# An antibody Fv against a Rathayibacter PqqD family protein

The target is a PqqD family protein from unclassified Rathayibacter.

Target sequence: MRADTRRLRWRRHPDTAFVDVRGRILVLPLTPSPMSSPYAMQASVAEAWRVLAADAQDFTDIAERLALLHGVAADTIVDDLERMLTEMEKLMLVESLR

Starting Fv, numbered sequentially along each chain: VH: QVQLVQSGAEVKKPGSSVKVSCKASGGILSNPGFHWVRQAPGQGLEWMGGIDEDDDILDYNQRFKGRVTITADESTSTAYMELSSLRSEDTAVYYCARVSSVFRTLINLGYWGQGTLVTVSS VL: DIVMTQTPLSLSVTPGQPASISCRSSQSLLNSNGNILLHWYLQKPGQSPQLLIYFASNRESGVPDRFSGSGSGTDFTLKISRVEAEDVGVYYCMQSLQLPLTFGQGTKLEIK

In silico complex, binder last:
């Protein structure tokens, strides 16, 4: 049960690979099932993936960097970011740390 | 949250065309693609086609290919669906929808416009 | 095209009683990542469809926990543990494994 996504630190899962193909990110979890294929991201979601790193970052720092990139206040992005990180974690593409 | 607002109802004659607009707002970290689904009176839902990043067509439903054109304007976050050579059986509510998953390949149509009634009659 | 078949097409339920809607696909909806690309929608009278359940079993935000989805392969079920008056409308399953996206015929739920 993930009680508070916004209080955690987030990083790309260490067992992922990705490529940037004409502005789309194709990402593959390497912690495999025998039937894995890459997930595709585009536009602002691809930009969010590029902000993530191998080293963990506070949720609020990620939100502020994305807000700057999109020219918006950070509070307009936090709900979107929470949804994105939650979905990505379910798929083993990112991981959360205390 | 993504919100989708569509253009108003239209009454059209057979043989003409209709162009419905759908403007998206909100949802900074969301998929930019649009899907179009129609519903004839008392009938089920029928997917018409979709458009993805950089105005790339995902596909048109074969039943409408040749009569449907889907376009998008990224600068205004607005998609358009044009249906030509209208017939009375094209009378329906036309919905735009967007994917709520952050992954373009996992299509779960989570955001819907209010629908646009198009009536085709003599 | 993947054919989606719903049963029953109409359902009349006493308030507070459970309801169950079945959806069958003409082929497996499991993709290569282990995701099941089956979704459930409710269209309330006079409204747009709204997403209830995605990937067979995940509740969309704001959907009451009396709604649950289950199933795998080709057989899927939407359950409502205790039907309320606000649950009336037409329920659709949809597959998104392949284009064209295809919907079941719909199940009209009414209150007895």
């Amino acid at each position: 049960m993930r009680a508070d996504t916004r209080r955690l630190r987030w990083r790309r899962h260490p067992d992922t690979a990705f490529v940037d193909v004409r502005g789309r990110i194709l990402v593959l979890p390497l912690t495999p099932s025998p039937m894995s294929s890459p997930y595709a991201m585009q536009a602002s979601v691809a930009e969010a993936w590029r902000v993530l790193a191998a080293d963990a970052q506070d949720f609020t720092d990620i939100a502020e960097r994305l807000a700057l990139l999109h020219g918006v206040a950070a509070d307009t992005i936090v709900d979107d970011l929470e949804r994105m990180l939650t979905e990505m974690e379910k798929l083993m593409l990112v991981e959360s740390l205390r | 949250q993504v919100q989708l607002v569509q253009s108003g109802a239209e009454v059209k004659k057979p043989g003409s065309s209709v162009k419905v607009s759908c403007k998206a707002s909100g949802g900074i970290l969301s998929n930019p693609g649009f899907h179009w689904v129609r519903q004839a009176p008392g009938q089920g839902l029928e997917w018409m086609g979709g458009i993805d990043e950089d105005d790339d067509i995902l596909d048109y439903n074969q039943r409408f290919k040749g009569r449907v054109t889907i376009t998008a304007d990224e600068s205004t976050s607005t998609a358009y669906m044009e249906l030509s050579s209208l017939r009375s059986e094209d009378t329906a509510v036309y919905y735009c929808a967007r994917v709520s998953s952050v992954f373009r390949t996992l299509i779960n149509l989570g955001y819907w416009g209010q629908g646009t009634l198009v009536t085709v009659s003599s | 095209d993947i054919v989606m078949t719903q049963t029953p097409l109409s359902l009349s339920v006493t308030p507070g009683q459970p309801a169950s809607i079945s959806c069958r696909s003409s082929q497996s909806l499991l993709n290569s990542n282990g995701n099941i690309l089956l979704h459930w929608y409710l269209q309330k009278p006079g409204q747009s469809p709204q997403l209830l359940i995605y990937f067979a079993s995940n509740r969309e935000s704001g959907v009451p926990d009396r709604f649950s989805g289950s199933g795998s392969g080709t057989d899927f079920t939407l359950k409502i543990s205790r039907v309320e008056a606000e649950d009336v409308g037409v329920y659709y399953c949809m597959q998104s494994l392949q284009l064209p996206l295809t919907f079941g015929q719909g199940t009209k739920l009414e209150i007895k």

All structures and binding changes here are computed predictions for each variant, not measurements.

## CDR-H2, CDR-H3 and the light-chain edge

What does heavy-chain Asp54→Ser + Val99→Ala do to the starting design?

Predicted binding is stronger, and this design becomes the current lead. Neither position keeps a steady hold on the target before or after, so the contacts do not explain the gain.

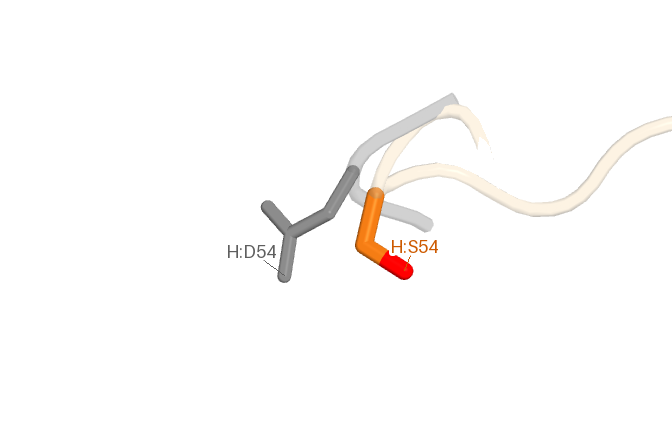
Heavy-chain Asp54→Ser, with the old binder overlaid on the new pose: old side chain gray, new one orange, and no target residue (blue in other close-ups) near enough to draw. Here and below, any dashes link polar atoms that lie close in one sampled model; the text follows the consensus of the predictions, so the two can differ.

How does heavy-chain Ser100→Asn + Val102→Tyr fare in CDR-H3?

It weakens predicted binding and is set aside. Asn100 loses the hydrogen bond that serine makes to target Arg83. Tyr102 keeps valine's contacts and adds others with target Arg83 and the Asp80 backbone, while heavy-chain Ile28 slips off target Val72. Added contacts need not make a better fit, though either change could be responsible.

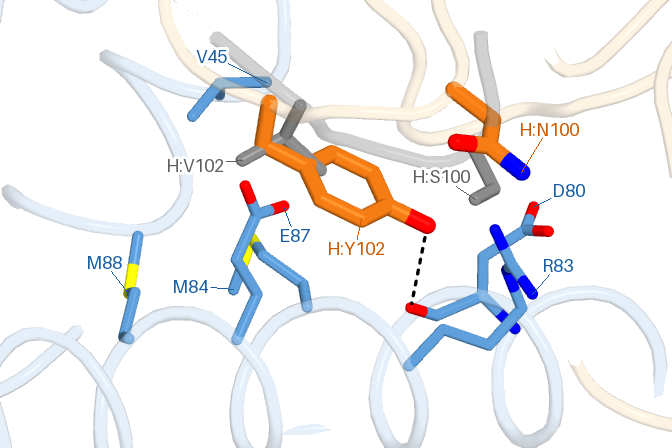
Heavy-chain Ser100→Asn + Val102→Tyr beside target Val45, Asp80, Arg83 and Met84.

What follows from light-chain Leu29→Phe + Tyr54→Pro?

Predicted binding is stronger, and both changes are carried forward. Position 29 in CDR-L1 stays clear of the target, and framework position 54 gives up a faint touch on target Lys90. Light-chain Ser32 and Asn33 also lose hydrogen bonds to target Ser37, so the contacts leave this improvement unexplained.

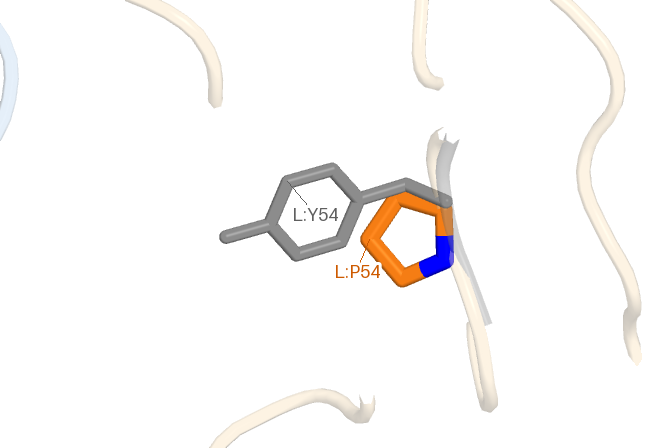
Light-chain Tyr54→Pro, with the old binder overlaid on the new pose and no target residue in range.

## CDR-H3 along the target strand

What happens with heavy-chain Phe103→Gly + Arg104→Gln?

Predicted binding is far weaker, so the current lead stays. Phe103 nestles among target Tyr39, Met41, Glu87, Met88, Leu91 and Leu93, a mostly hydrophobic patch that glycine has no side chain to cover. Gln104 preserves arginine's hydrogen bonds to target Ala40 and Gln42. The missing ring is a plausible cause, although the pair does not isolate it.

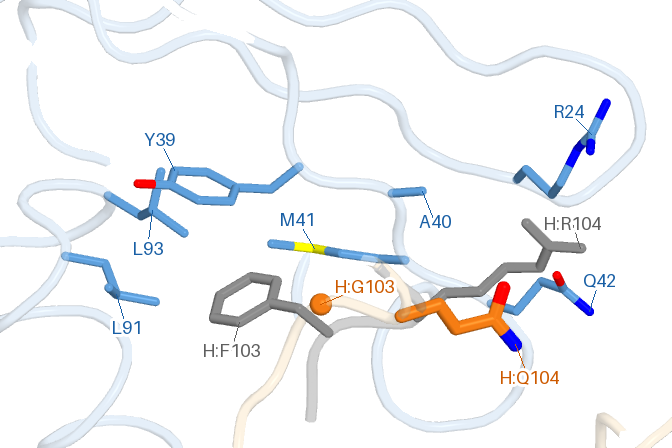
Heavy-chain Phe103→Gly + Arg104→Gln with target Arg24, Tyr39, Met41, Gln42 and Leu91.

What about heavy-chain Arg104→Thr alone?

This strengthens predicted binding and joins the current lead. Arginine places its positive charge near target Arg24. Threonine is neutral, keeps the backbone pairing with target Ala40, adds a side-chain hydrogen bond to that backbone, and still rests against target Gln42. Reduced repulsion and the new bond probably outweigh the loss of a salt bridge between heavy-chain Asp52 and target Arg24.

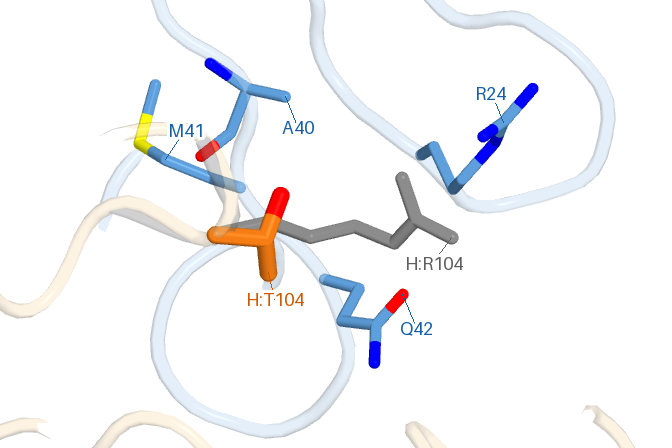
Heavy-chain Arg104→Thr with target Arg24, Ala40, Met41 and Gln42.

## CDR-H1 and CDR-H3 against the target helices

How does heavy-chain Ile28→Leu + Ser30→Gly compare in CDR-H1?

Predicted binding is weaker, and neither change is kept. Ile28 lies against target His70, Val72, Thr76 and Ile77. Leucine retains the backbone hydrogen bonds to target Ser44 and Asp80 but packs only against Ile77, suggesting that its branching fits less well. Position 30 only grazes the target either way, though glycine could loosen the loop.

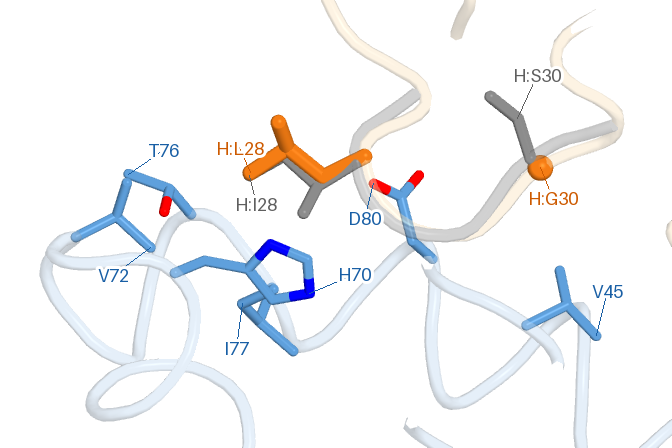
Heavy-chain Ile28→Leu + Ser30→Gly near target His70, Val72, Thr76 and Ile77.

What does heavy-chain Val102→Leu do?

It gives weaker predicted binding, so valine stays. Leucine still meets target Val45 and Met84 and now leans on Glu87, but the hydrogen bonds to that glutamate from its own backbone and from heavy-chain Ser101 disappear. The longer side chain may push the loop out of position.

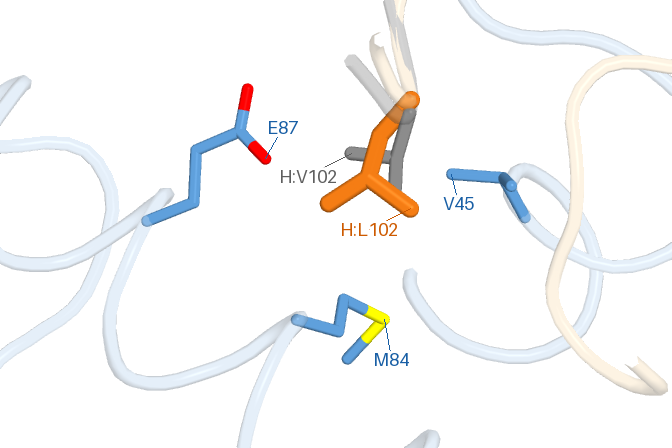
Heavy-chain Val102→Leu among target Val45, Met84 and Glu87.

Where does heavy-chain Leu29→Trp + Phe103→Ala take the design?

Predicted binding becomes far weaker, and the pair is dropped. Leu29 fits among target Ser44, Ile77, Asp80 and Leu81, whereas the bulky tryptophan lies against Asp80 and Met84 and loses the backbone hydrogen bond to Asp80. Ala103 reaches only target Tyr39. Both hydrophobic anchors are disturbed together, so their shares of the loss are unknown.

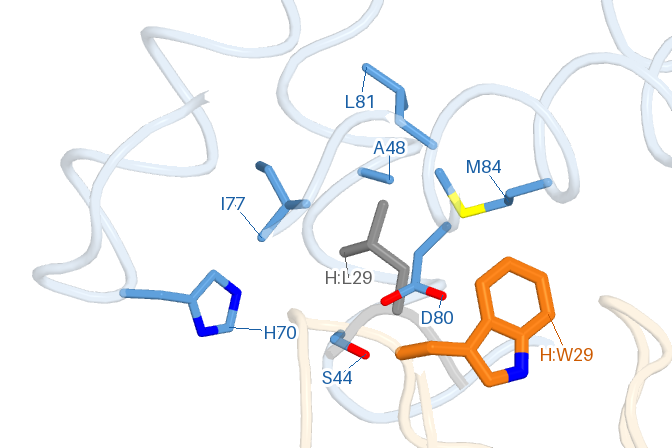
Heavy-chain Leu29→Trp with target Ser44, Ile77, Asp80, Leu81 and Met84.

## Target Gln42 and the surrounding surface

What is the effect of heavy-chain Glu53→Asp in CDR-H2?

Predicted binding is about the same, and the current lead stands. Glutamate brushes target Gln42 and Ala43, and aspartate only Gln42. Shortening a peripheral side chain while keeping its charge apparently matters little.

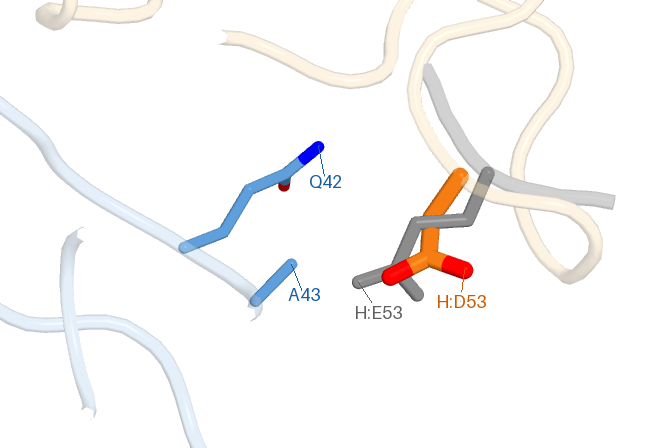
Heavy-chain Glu53→Asp beside target Gln42 and Ala43.

How does heavy-chain Pro32→Leu + Thr104→Arg turn out?

Predicted binding is far weaker, and the design is discarded. In the current lead, Pro32 of CDR-H1 sits against target Gln42 and Ala43, and Thr104 bonds to target Ala40. The variant cannot be placed reliably on the target, so its contacts are unknown. Restoring arginine undoes an earlier gain, and losing proline's rigidity may add to the cost.

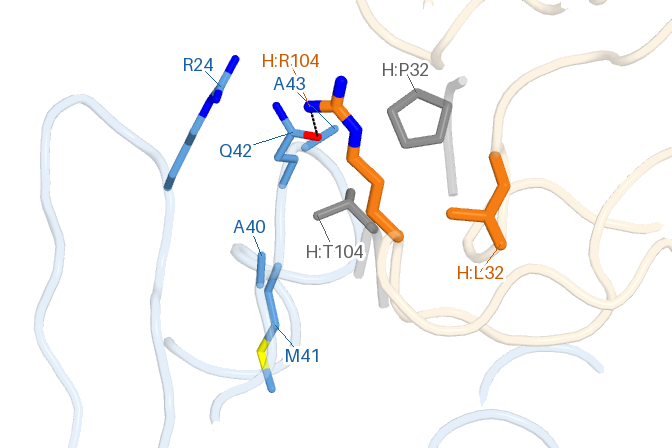
Heavy-chain Pro32→Leu + Thr104→Arg with target Arg24, Ala40, Gln42 and Ala43.

What comes of heavy-chain Ile28→Ser + Asp52→Leu?

Predicted binding is essentially unchanged, so neither is adopted. Ser28 gives up isoleucine's packing but keeps its backbone hydrogen bonds and adds a bond to the backbone of target Thr76. Position 52 in CDR-H2 still only skims target Gln42, which gains a hydrogen bond from heavy-chain Glu53. These polar contacts may offset the lost packing.

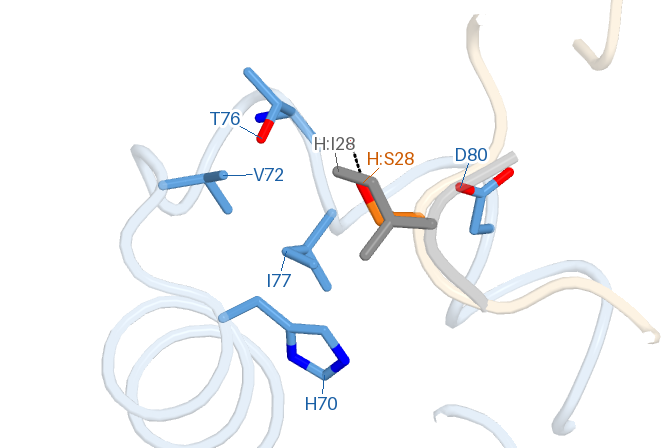
Heavy-chain Ile28→Ser near target His70, Val72, Thr76 and Ile77.

And heavy-chain Pro32→Tyr + Asp52→Leu?

Here predicted binding is far weaker, and the current lead remains. Leu52 settles against target Gln42, but Tyr32 makes no lasting contact, and heavy-chain Val102 loses its hold on target Met84 and Glu87. Since Leu52 also appears in the preceding neutral design, suspicion falls on replacing proline, without proof from a single change.

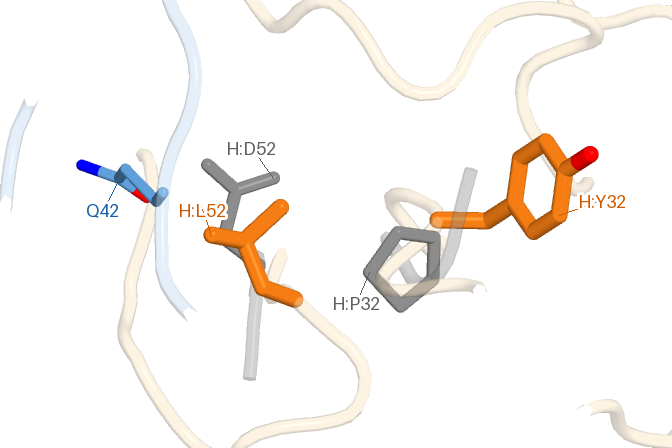
Heavy-chain Pro32→Tyr + Asp52→Leu near target Gln42, with the old binder overlaid on the new pose.

What results from heavy-chain Ile28→His + Thr104→His?

The pair makes predicted binding far weaker and is not kept. His28 holds target Thr76 and Ile77 but misses His70 and Val72. His104 keeps the backbone pairing with target Ala40, yet the side-chain hydrogen bonds to Ala40 from heavy-chain positions 104 and 105 vanish. The rings may fit poorly at either site or both.

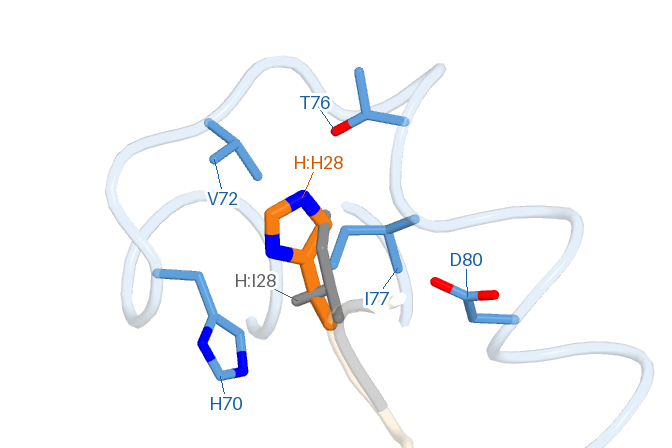
Heavy-chain Ile28→His with target His70, Val72, Thr76 and Ile77.

How does heavy-chain Ile28→Ala + light-chain Asn35→Ser perform?

Predicted binding is weaker, leaving the current lead in place. Ala28 keeps only the backbone hydrogen bonds, offering neither isoleucine's packing nor serine's hydroxyl. In CDR-L1, the shorter Ser35 loses asparagine's hydrogen bond to target Tyr39. Either loss could contribute.

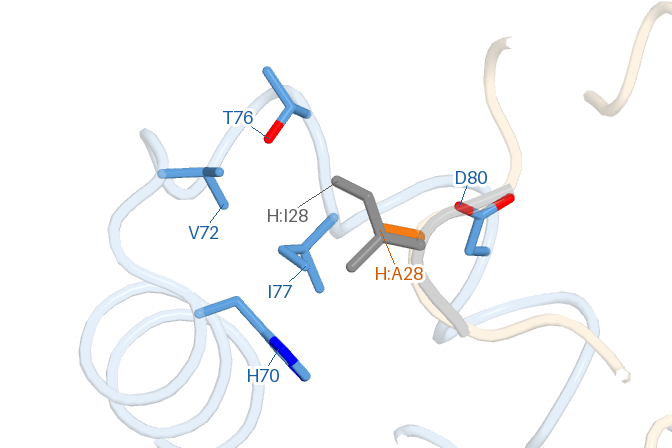
Heavy-chain Ile28→Ala with target His70, Val72, Ile77 and Asp80.

What does heavy-chain Asp52→Pro + Phe103→Leu bring?

Predicted binding stays about level, and the changes are not taken up. Position 52 remains at the fringe, near target Gln42. Leu103 covers target Tyr39, Met41, Glu87 and Leu91, though no longer Met88 or Leu93, and heavy-chain Thr105 gains contact with target Tyr39. A sizeable hydrophobic side chain seems sufficient here, even without a ring.

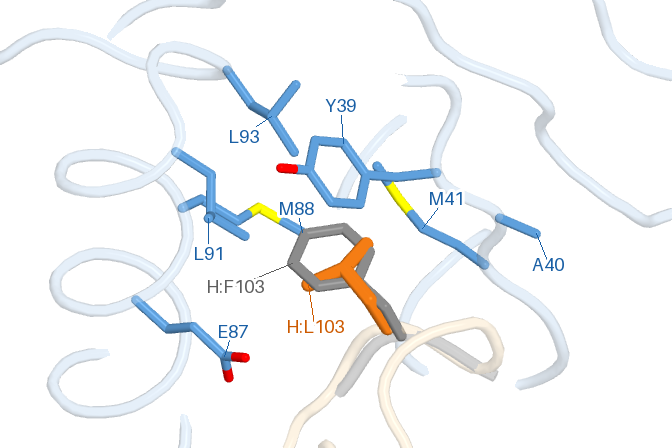
Heavy-chain Phe103→Leu among target Tyr39, Met41, Met88, Leu91 and Leu93.

## The whole interface

The best design carries heavy-chain Asp54→Ser + Val99→Ala + Arg104→Thr and light-chain Leu29→Phe + Tyr54→Pro. Its predicted binding is far stronger than that of the starting design, and its interface is modelled with confidence.

Final sequence: VH: QVQLVQSGAEVKKPGSSVKVSCKASGGILSNPGFHWVRQAPGQGLEWMGGIDESDDILDYNQRFKGRVTITADESTSTAYMELSSLRSEDTAVYYCARASSVFTTLINLGYWGQGTLVTVSS VL: DIVMTQTPLSLSVTPGQPASISCRSSQSFLNSNGNILLHWYLQKPGQSPQLLIPFASNRESGVPDRFSGSGSGTDFTLKISRVEAEDVGVYYCMQSLQLPLTFGQGTKLEIK

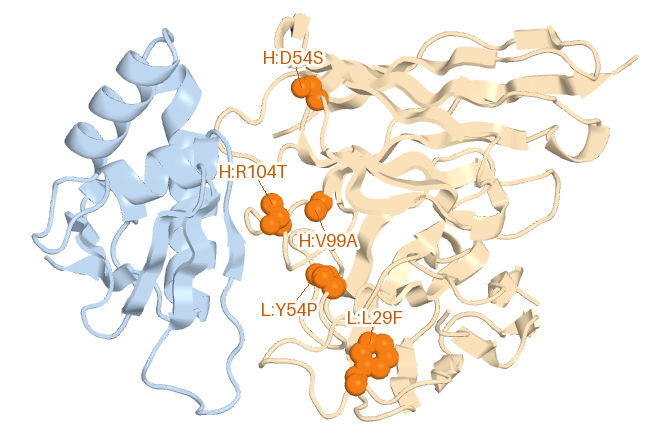
The final complex, with the target pale blue, the binder pale orange and the side chains that differ from the start as orange spheres.

The predictions favor an interface carried by CDR-H1 and CDR-H3. In CDR-H3, they favor phenylalanine or leucine at 103 for the target's hydrophobic patch, compact valine at 102, and Ser101 bonded to target Glu87. At 104, small, neutral threonine suits the backbone of target Ala40, and it is the only gain traced to a single change.

In CDR-H1, they favor keeping Leu29 and Pro32, with isoleucine at 28, where serine may also serve. Light-chain Asn35 supplies a hydrogen bond to target Tyr39, while heavy-chain positions 52 and 53 appear more tolerant.

The predictions argue against a larger side chain at heavy-chain 102 and a positive charge near target Arg24. On the less certain evidence of paired changes, they also disfavor a tiny residue at heavy-chain 103 and bulky rings at heavy-chain 28, 29, 32 or 104.